Engineer: The target is an EF-hand domain-containing protein from Paramecium, and the binder is a 74-residue minibinder.

Target sequence: MGCGAQKNSACLNEKLRAKALEIFRRIDINNSGSIDKDETQKFWKTNFAKVNTQALFNAVDFDKSGQISEDEWMAFWEIVKKSGYTDKEISEELDNLMEGKAWVQFRKVDEFVKRDQQRKNSQVQQIVKQNSKRKSLVQQQQSFHQE

Starting binder sequence: NRLRGLSAREFRRVVRRFLIRQEGRESVEYMEDDLTKREAYEYAEQAYHHYRLPMSEGERRRFRRFLRELRRAL

A model of the two together, with the target as the first chain:
């Protein structure tokens, strides 16, 4: 089941959700509700920005559209939690991002998504669907068919 | 500190070699050929933060020691 308003140990708590959303809003400087690679690359002020941006999009851009919606961003952090990272680890990485540090490589997430792609009932698709603020039949169908 | 007195080019080569050995060629794919010493150090520092979660504690200590050596040579 999803992570809506329910409290359980597998769901991202509201404090961590707020931190993740704040970072998204800082990247989305034109407040469009989505981010592309050009906006994201400007978030970092170092020569590592292209590496950070590529890694972020590889991890978060589930439909490979070249844009990340707020719903996909929040779903990613729910997947980080479900992959076995603790609240403390997630909070530290969100704080690191706010300080301008690099996008961290979340190996457990890569393993989770890979295993999930081999299943009939995708948990990734369910989490993305439950975080969606807009119902998009194309996104829902595309996520559902990535099994 | 063996890194004091290196040219910027030599400094970049030291950074590139360490990163390739530790994290592979992908880690330096976007490392520009004309970085200053400080920019190369900053690249290495970002790479540490990027890769640190998969690292063992020994690997983290070794990488942090490398960063300190680089910083002292700026």

Where do they meet?

Analyst: The site spans target helices and loops, mainly Thr46 to Ala55 and Glu93 to Arg107. The binder faces it with its second helix and the preceding loop. All structures and outcomes here are predictions from assessing computer-built interfaces, not measurements.

Engineer: The first trial changes the binder's Gln46 to Glu, His49 to Arg and Pro54 to Arg. What happens?

Analyst: The modelled interaction gets much weaker. Originally, Gln46 hydrogen-bonds to the target's Asn52 and Gly100 backbone, while His49 and Pro54 rest against target Lys101 and Arg107. The variant cannot be placed reliably. Arginines beside those positive residues may be repelled, but no edit is isolated.

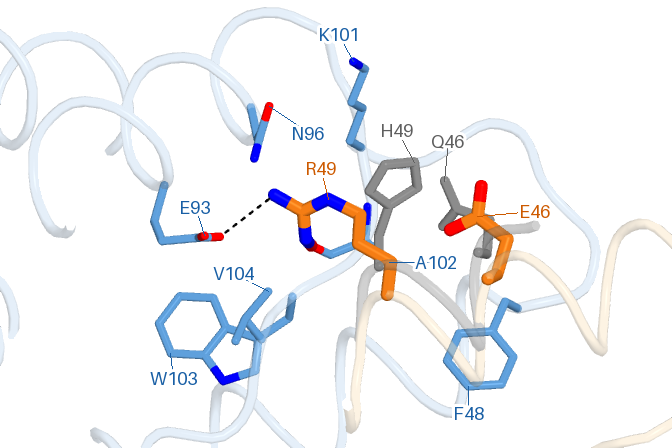
Gln46 to Glu and His49 to Arg near target Phe48 and Lys101, with old side chains gray, new ones orange and target residues blue. Here and below, any dashes link polar atoms that lie close in one sampled model; a bond that most other predictions lack is treated as absent in the text.

Engineer: What about Arg52 to Asn?

Analyst: It greatly weakens the modelled interaction. Arg52 forms a salt bridge with target Glu93, which short, neutral asparagine cannot replace. That loss probably matters, though the variant's binding position is uncertain.

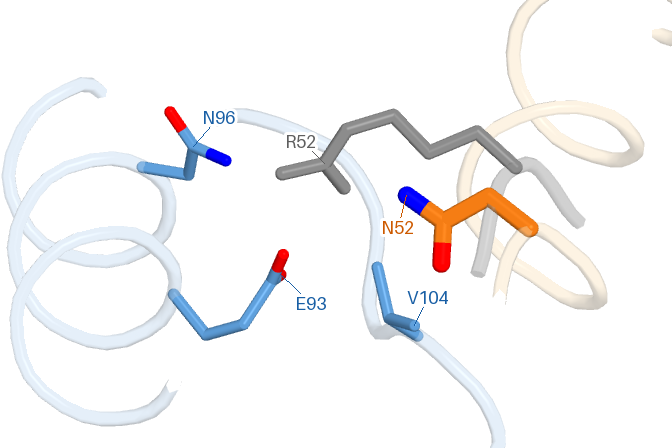
Arg52 to Asn near target Glu93, Asn96 and Val104.

Engineer: And Leu35 to Ala, in the loop?

Analyst: The modelled interaction gets weaker. Leu35 lies against target Asn47, and the variant has no dependable placement. Alanine's methyl group may be too small to support that contact.

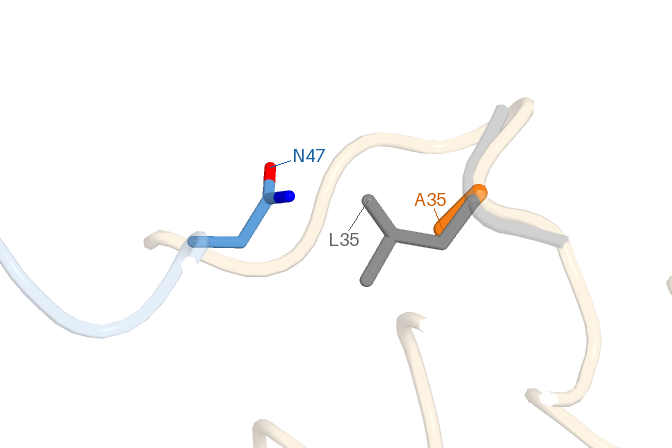
Leu35 to Ala beside target Asn47, with the variant overlaid on the parent's pose.

Engineer: What does Glu32 to Pro do?

Analyst: It strengthens the modelled interaction, and this variant becomes the parent sequence, the base for further edits. Glu32 has no lasting target contact, whereas proline sits against target Asn47. Its ring restricts the backbone and may steady the loop. The gain comes despite binder Gln46 losing its hydrogen bonds to target Asn52 and Gly100.

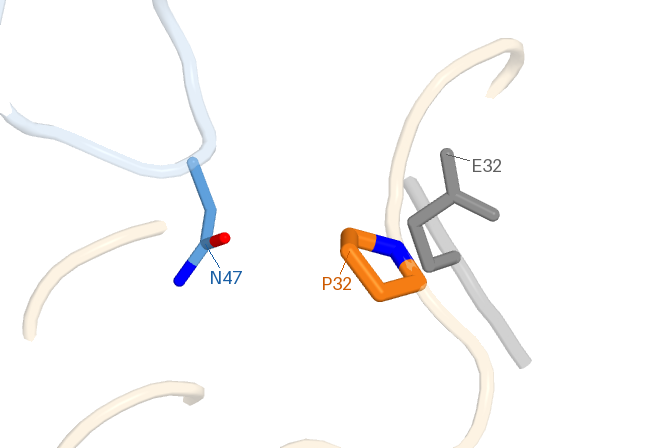
Glu32 to Pro beside target Asn47.

Engineer: How do Met31 to Phe, Tyr43 to Trp and Gln46 to Glu fare together?

Analyst: The modelled interaction is about the same, so the parent sequence stays. Neither residue at binder position 31 engages the target consistently. The larger Trp43 keeps tyrosine's contacts with target Asn47 and Phe48 and adds Val51. Glu46 gains a hydrogen bond to target Thr46 but loses contact with Ala102. These changes may offset each other.

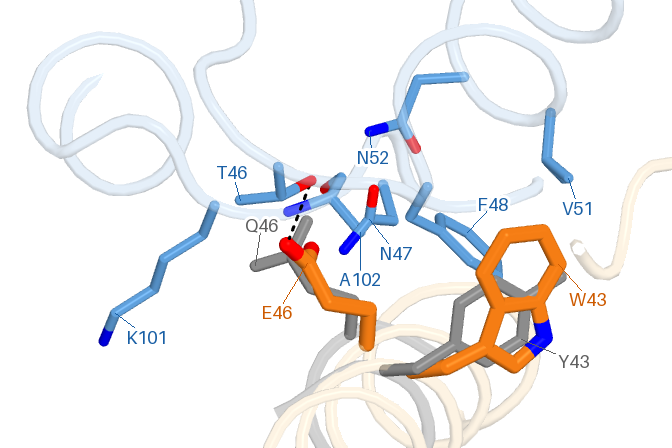
Gln46 to Glu and Tyr43 to Trp near target Thr46, Asn47, Phe48 and Val51.

Engineer: Next come Pro32 to Phe, Tyr43 to Gln and Ala47 to Pro. What follows?

Analyst: A much weaker modelled interaction, with no trustworthy arrangement of the complex. In the parent sequence, these residues together cover target Asn47 and Phe48. Proline could distort the second helix, and glutamine removes an aromatic surface, but their effects cannot be separated from the loop edit.

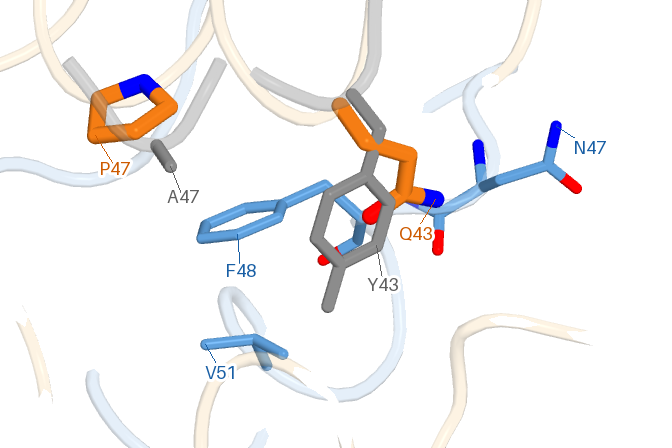
Tyr43 to Gln and Ala47 to Pro, overlaid on the parent's pose near target Asn47, Phe48 and Val51.

Engineer: What about His49 to Ser alone?

Analyst: That weakens the modelled interaction. Here His49 lies against target Asn96, Lys101 and Ala102, hydrogen-bonding to the Ala102 backbone. Serine only grazes target Lys101, Ala102 and Val104, suggesting that it is too short to fill this space.

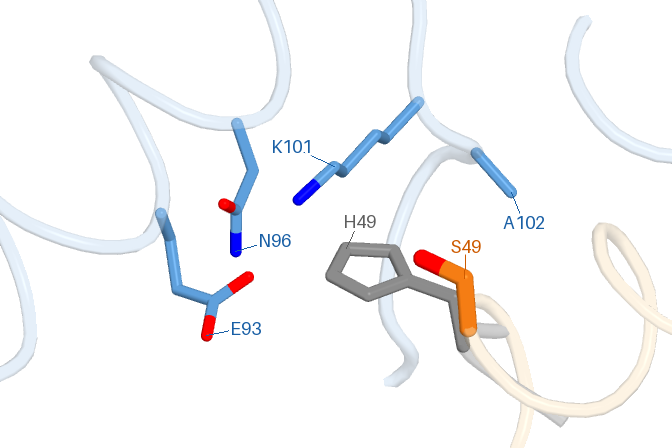
His49 to Ser near target Asn96, Lys101 and Ala102.

Engineer: And Glu39 to Asp with Leu53 to Glu?

Analyst: The modelled interaction becomes far weaker. Glu39 only brushes target Asn47, while Leu53 makes a hydrophobic contact with target Val104. Putting a charge against valine could be costly, though the edits are paired and the new contacts are uncertain.

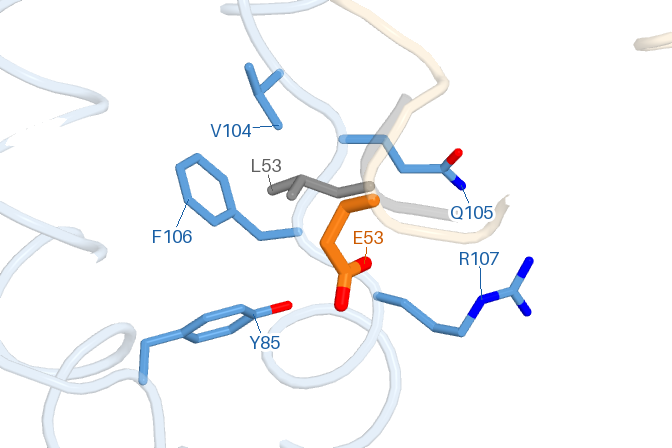
Leu53 to Glu near target Tyr85, Val104 and Phe106.

Engineer: How does the trial of His50 to Ile and Leu53 to Thr go?

Analyst: The modelled interaction weakens sharply, leaving the binder's position unresolved. His50 nestles against target Phe48, Trp103 and Gln105, hydrogen-bonding to the backbones of Trp103 and Gln105. Isoleucine lacks its polar ring, and threonine offers target Val104 less hydrophobic surface than leucine. Either could contribute.

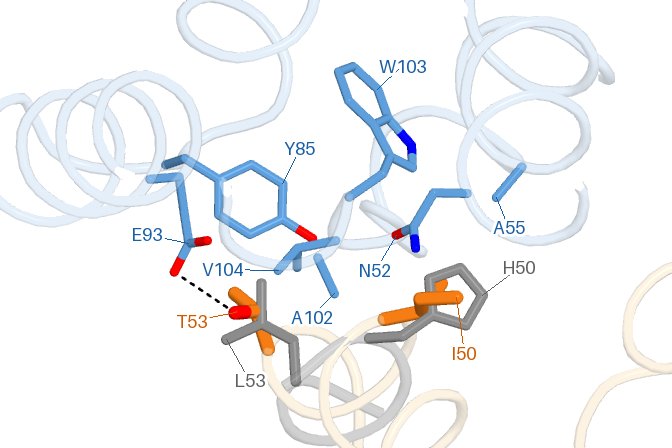
His50 to Ile and Leu53 to Thr near target Asn52, Trp103 and Val104.

Engineer: What comes of Leu35 to Phe, Glu39 to Asp and Pro54 to Ile?

Analyst: A stronger modelled interaction, so all three enter the parent sequence. Phe35 keeps the contact with target Asn47, and Asp39 makes a backbone hydrogen bond to it. Ile54 reaches target Gln105 and Arg107, where the parent's proline meets only Gln105. Binder Ser27 also gains contact with target Phe48 and Val51. This trial alone cannot assign the credit.

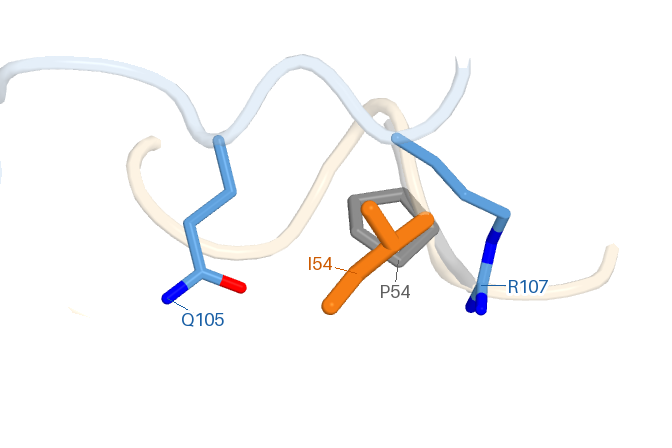
Pro54 to Ile beside target Gln105 and Arg107.

Engineer: What if Phe35 to Leu and Asp39 to Glu reverse two of those edits?

Analyst: The modelled interaction gets stronger again, making this the parent sequence. Leu35 still meets target Asn47, while Glu39 only skims it. The binder's Ser27 contacts disappear, but Pro32 regains target Asn47, and Gln46 and His50 gain hydrogen bonds to target Thr46 and Gln105, respectively. Only Pro54 to Ile survives from the previous trial, which isolates it as helpful, perhaps through a better fit against target Arg107.

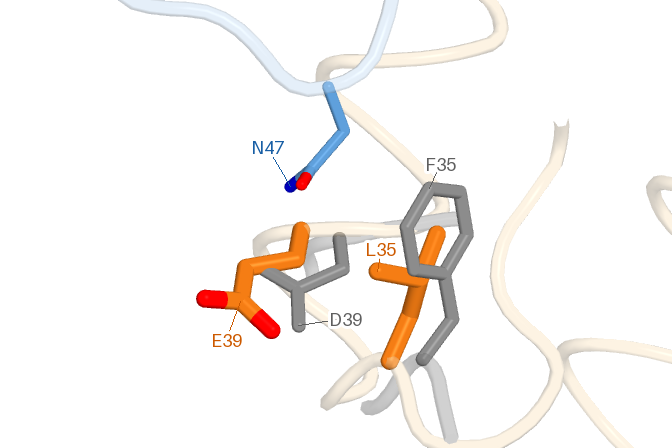
Phe35 to Leu and Asp39 to Glu beside target Asn47.

Engineer: How about Tyr43 to Leu, His50 to Tyr and Arg52 to Lys?

Analyst: Together they make the modelled interaction much weaker, with no reliable geometry. Leucine removes the ring against target Asn47 and Phe48, tyrosine may be too bulky for histidine's place beside target Trp103, and lysine may pair differently with target Glu93. Any of these could be responsible.

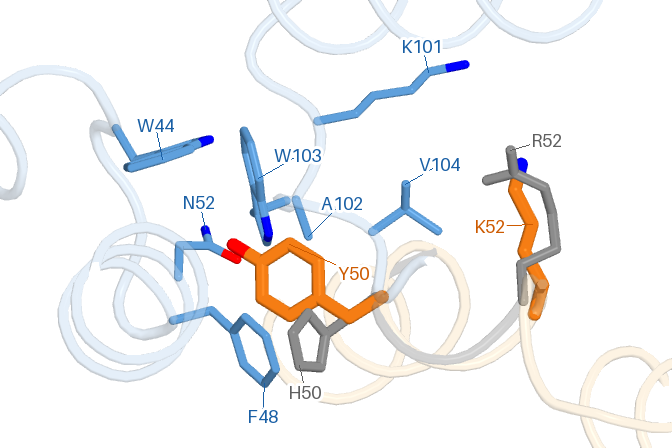
His50 to Tyr and Arg52 to Lys, overlaid on the parent's pose near target Phe48, Trp103 and Val104.

Engineer: And Glu23 to Phe, in the first helix?

Analyst: The modelled interaction is essentially unchanged, and the edit is not kept. Neither side chain holds a contact with the target. Binder Gln46 loses its hydrogen bond to target Thr46, without an evident cost.

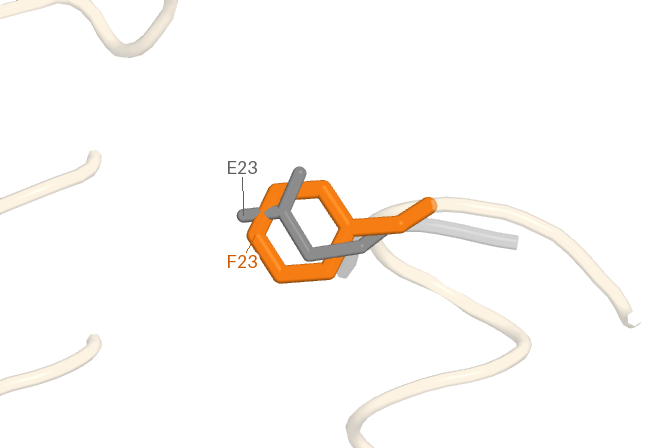
Glu23 to Phe, with no target residue close enough to draw.

Engineer: What happens with Ala47 to Trp and Met55 to Asp?

Analyst: The modelled interaction gets far weaker. Trp47 keeps alanine's contact with target Phe48 and adds Val51, while Asp55 loses methionine's faint touch on target Arg107. Binder Glu39 gains a backbone hydrogen bond to target Asn47, but Pro32 leaves that residue. Binder His50 also loses its contact with target Phe48 and a hydrogen bond to Gln105. Tryptophan may crowd its neighbours out of place, although it is not tested alone.

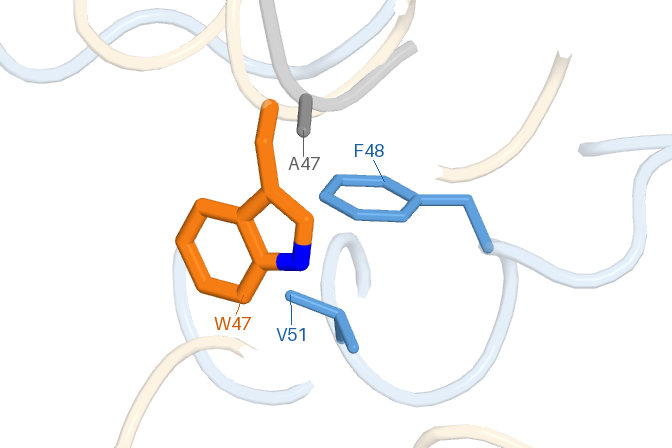
Ala47 to Trp beside target Phe48 and Val51.

Engineer: What about His49 to Asn, Leu53 to Met and Ile54 to Arg?

Analyst: The modelled interaction holds about level, so the parent sequence stays. Asn49 has only a glancing contact with target Lys101, where histidine rests. Met53 keeps target Val104 and Phe106 and adds Tyr85 and Glu93. Arg54 loses target Arg107 but hydrogen-bonds to Gln105, and binder Gln46 regains its bond to target Asn52. Gains and losses plausibly balance.

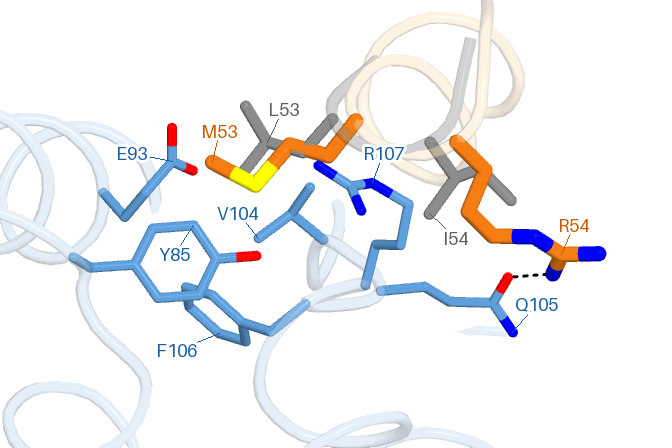
Leu53 to Met and Ile54 to Arg near target Tyr85, Val104, Gln105 and Arg107.

Engineer: And Tyr30 to Glu, Gln46 to Ile and His50 to Asp?

Analyst: They weaken the modelled interaction greatly, and no clear binding position emerges. The edits remove the ring against target Lys50 and Val51, the amide beside target Thr46, and the histidine among target Phe48, Trp103 and Gln105. Their individual costs are unknown.

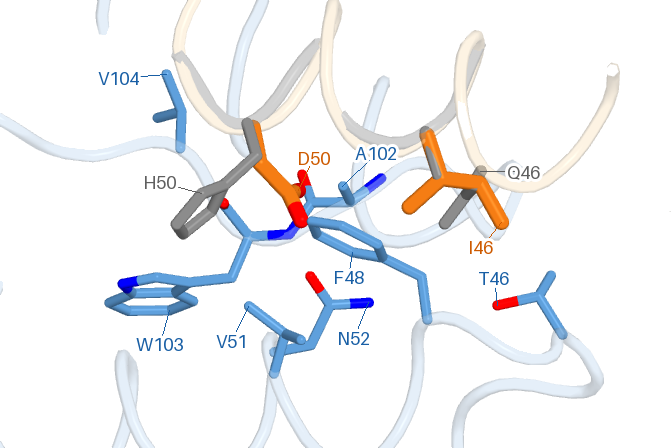
His50 to Asp and Gln46 to Ile, overlaid on the parent's pose near target Thr46, Phe48 and Trp103.

Engineer: Which design is best overall?

Analyst: The one that differs from the start by Glu32 to Pro and Pro54 to Ile. Its modelled interaction is much stronger than the starting binder's, and its interface is predicted with confidence.

Final binder sequence: NRLRGLSAREFRRVVRRFLIRQEGRESVEYMPDDLTKREAYEYAEQAYHHYRLIMSEGERRRFRRFLRELRRAL

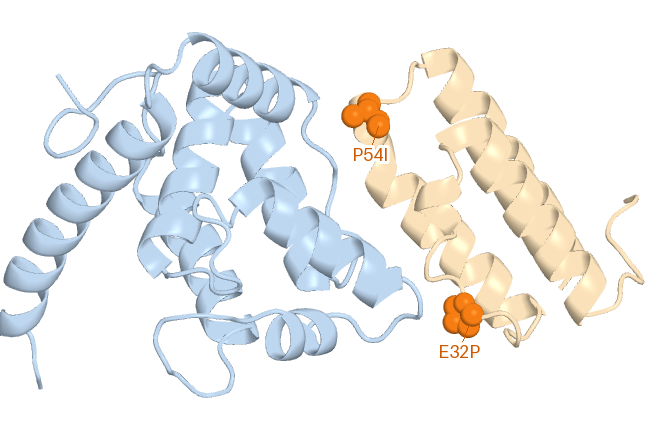
The final complex, with the target pale blue, the binder pale orange and the changed side chains, Pro32 and Ile54, as orange spheres.

Engineer: So what does this target want from a binder?

Analyst: The predictions favor close packing around target Asn47, Phe48 and Val51, supplied by the binder's aromatic Tyr30 and Tyr43, rigid Pro32, aliphatic Leu35 and small Ala47, with polar Gln46 beside target Thr46.

Across target Glu93 to Arg107, they favor histidine rings at binder positions 49 and 50, Arg52 for the salt bridge, a hydrophobic residue at 53 and isoleucine at 54. The evidence is most direct for positions 32, 35, 49, 52 and 54, while the rest comes from contacts and grouped edits.

They disfavor shrinking binder Leu35 or His49 on its own, or replacing Arg52 with a short, neutral residue. With less certainty about the individual edits, they also argue against replacing His50, putting proline or tryptophan at 47, and making 53 polar or charged.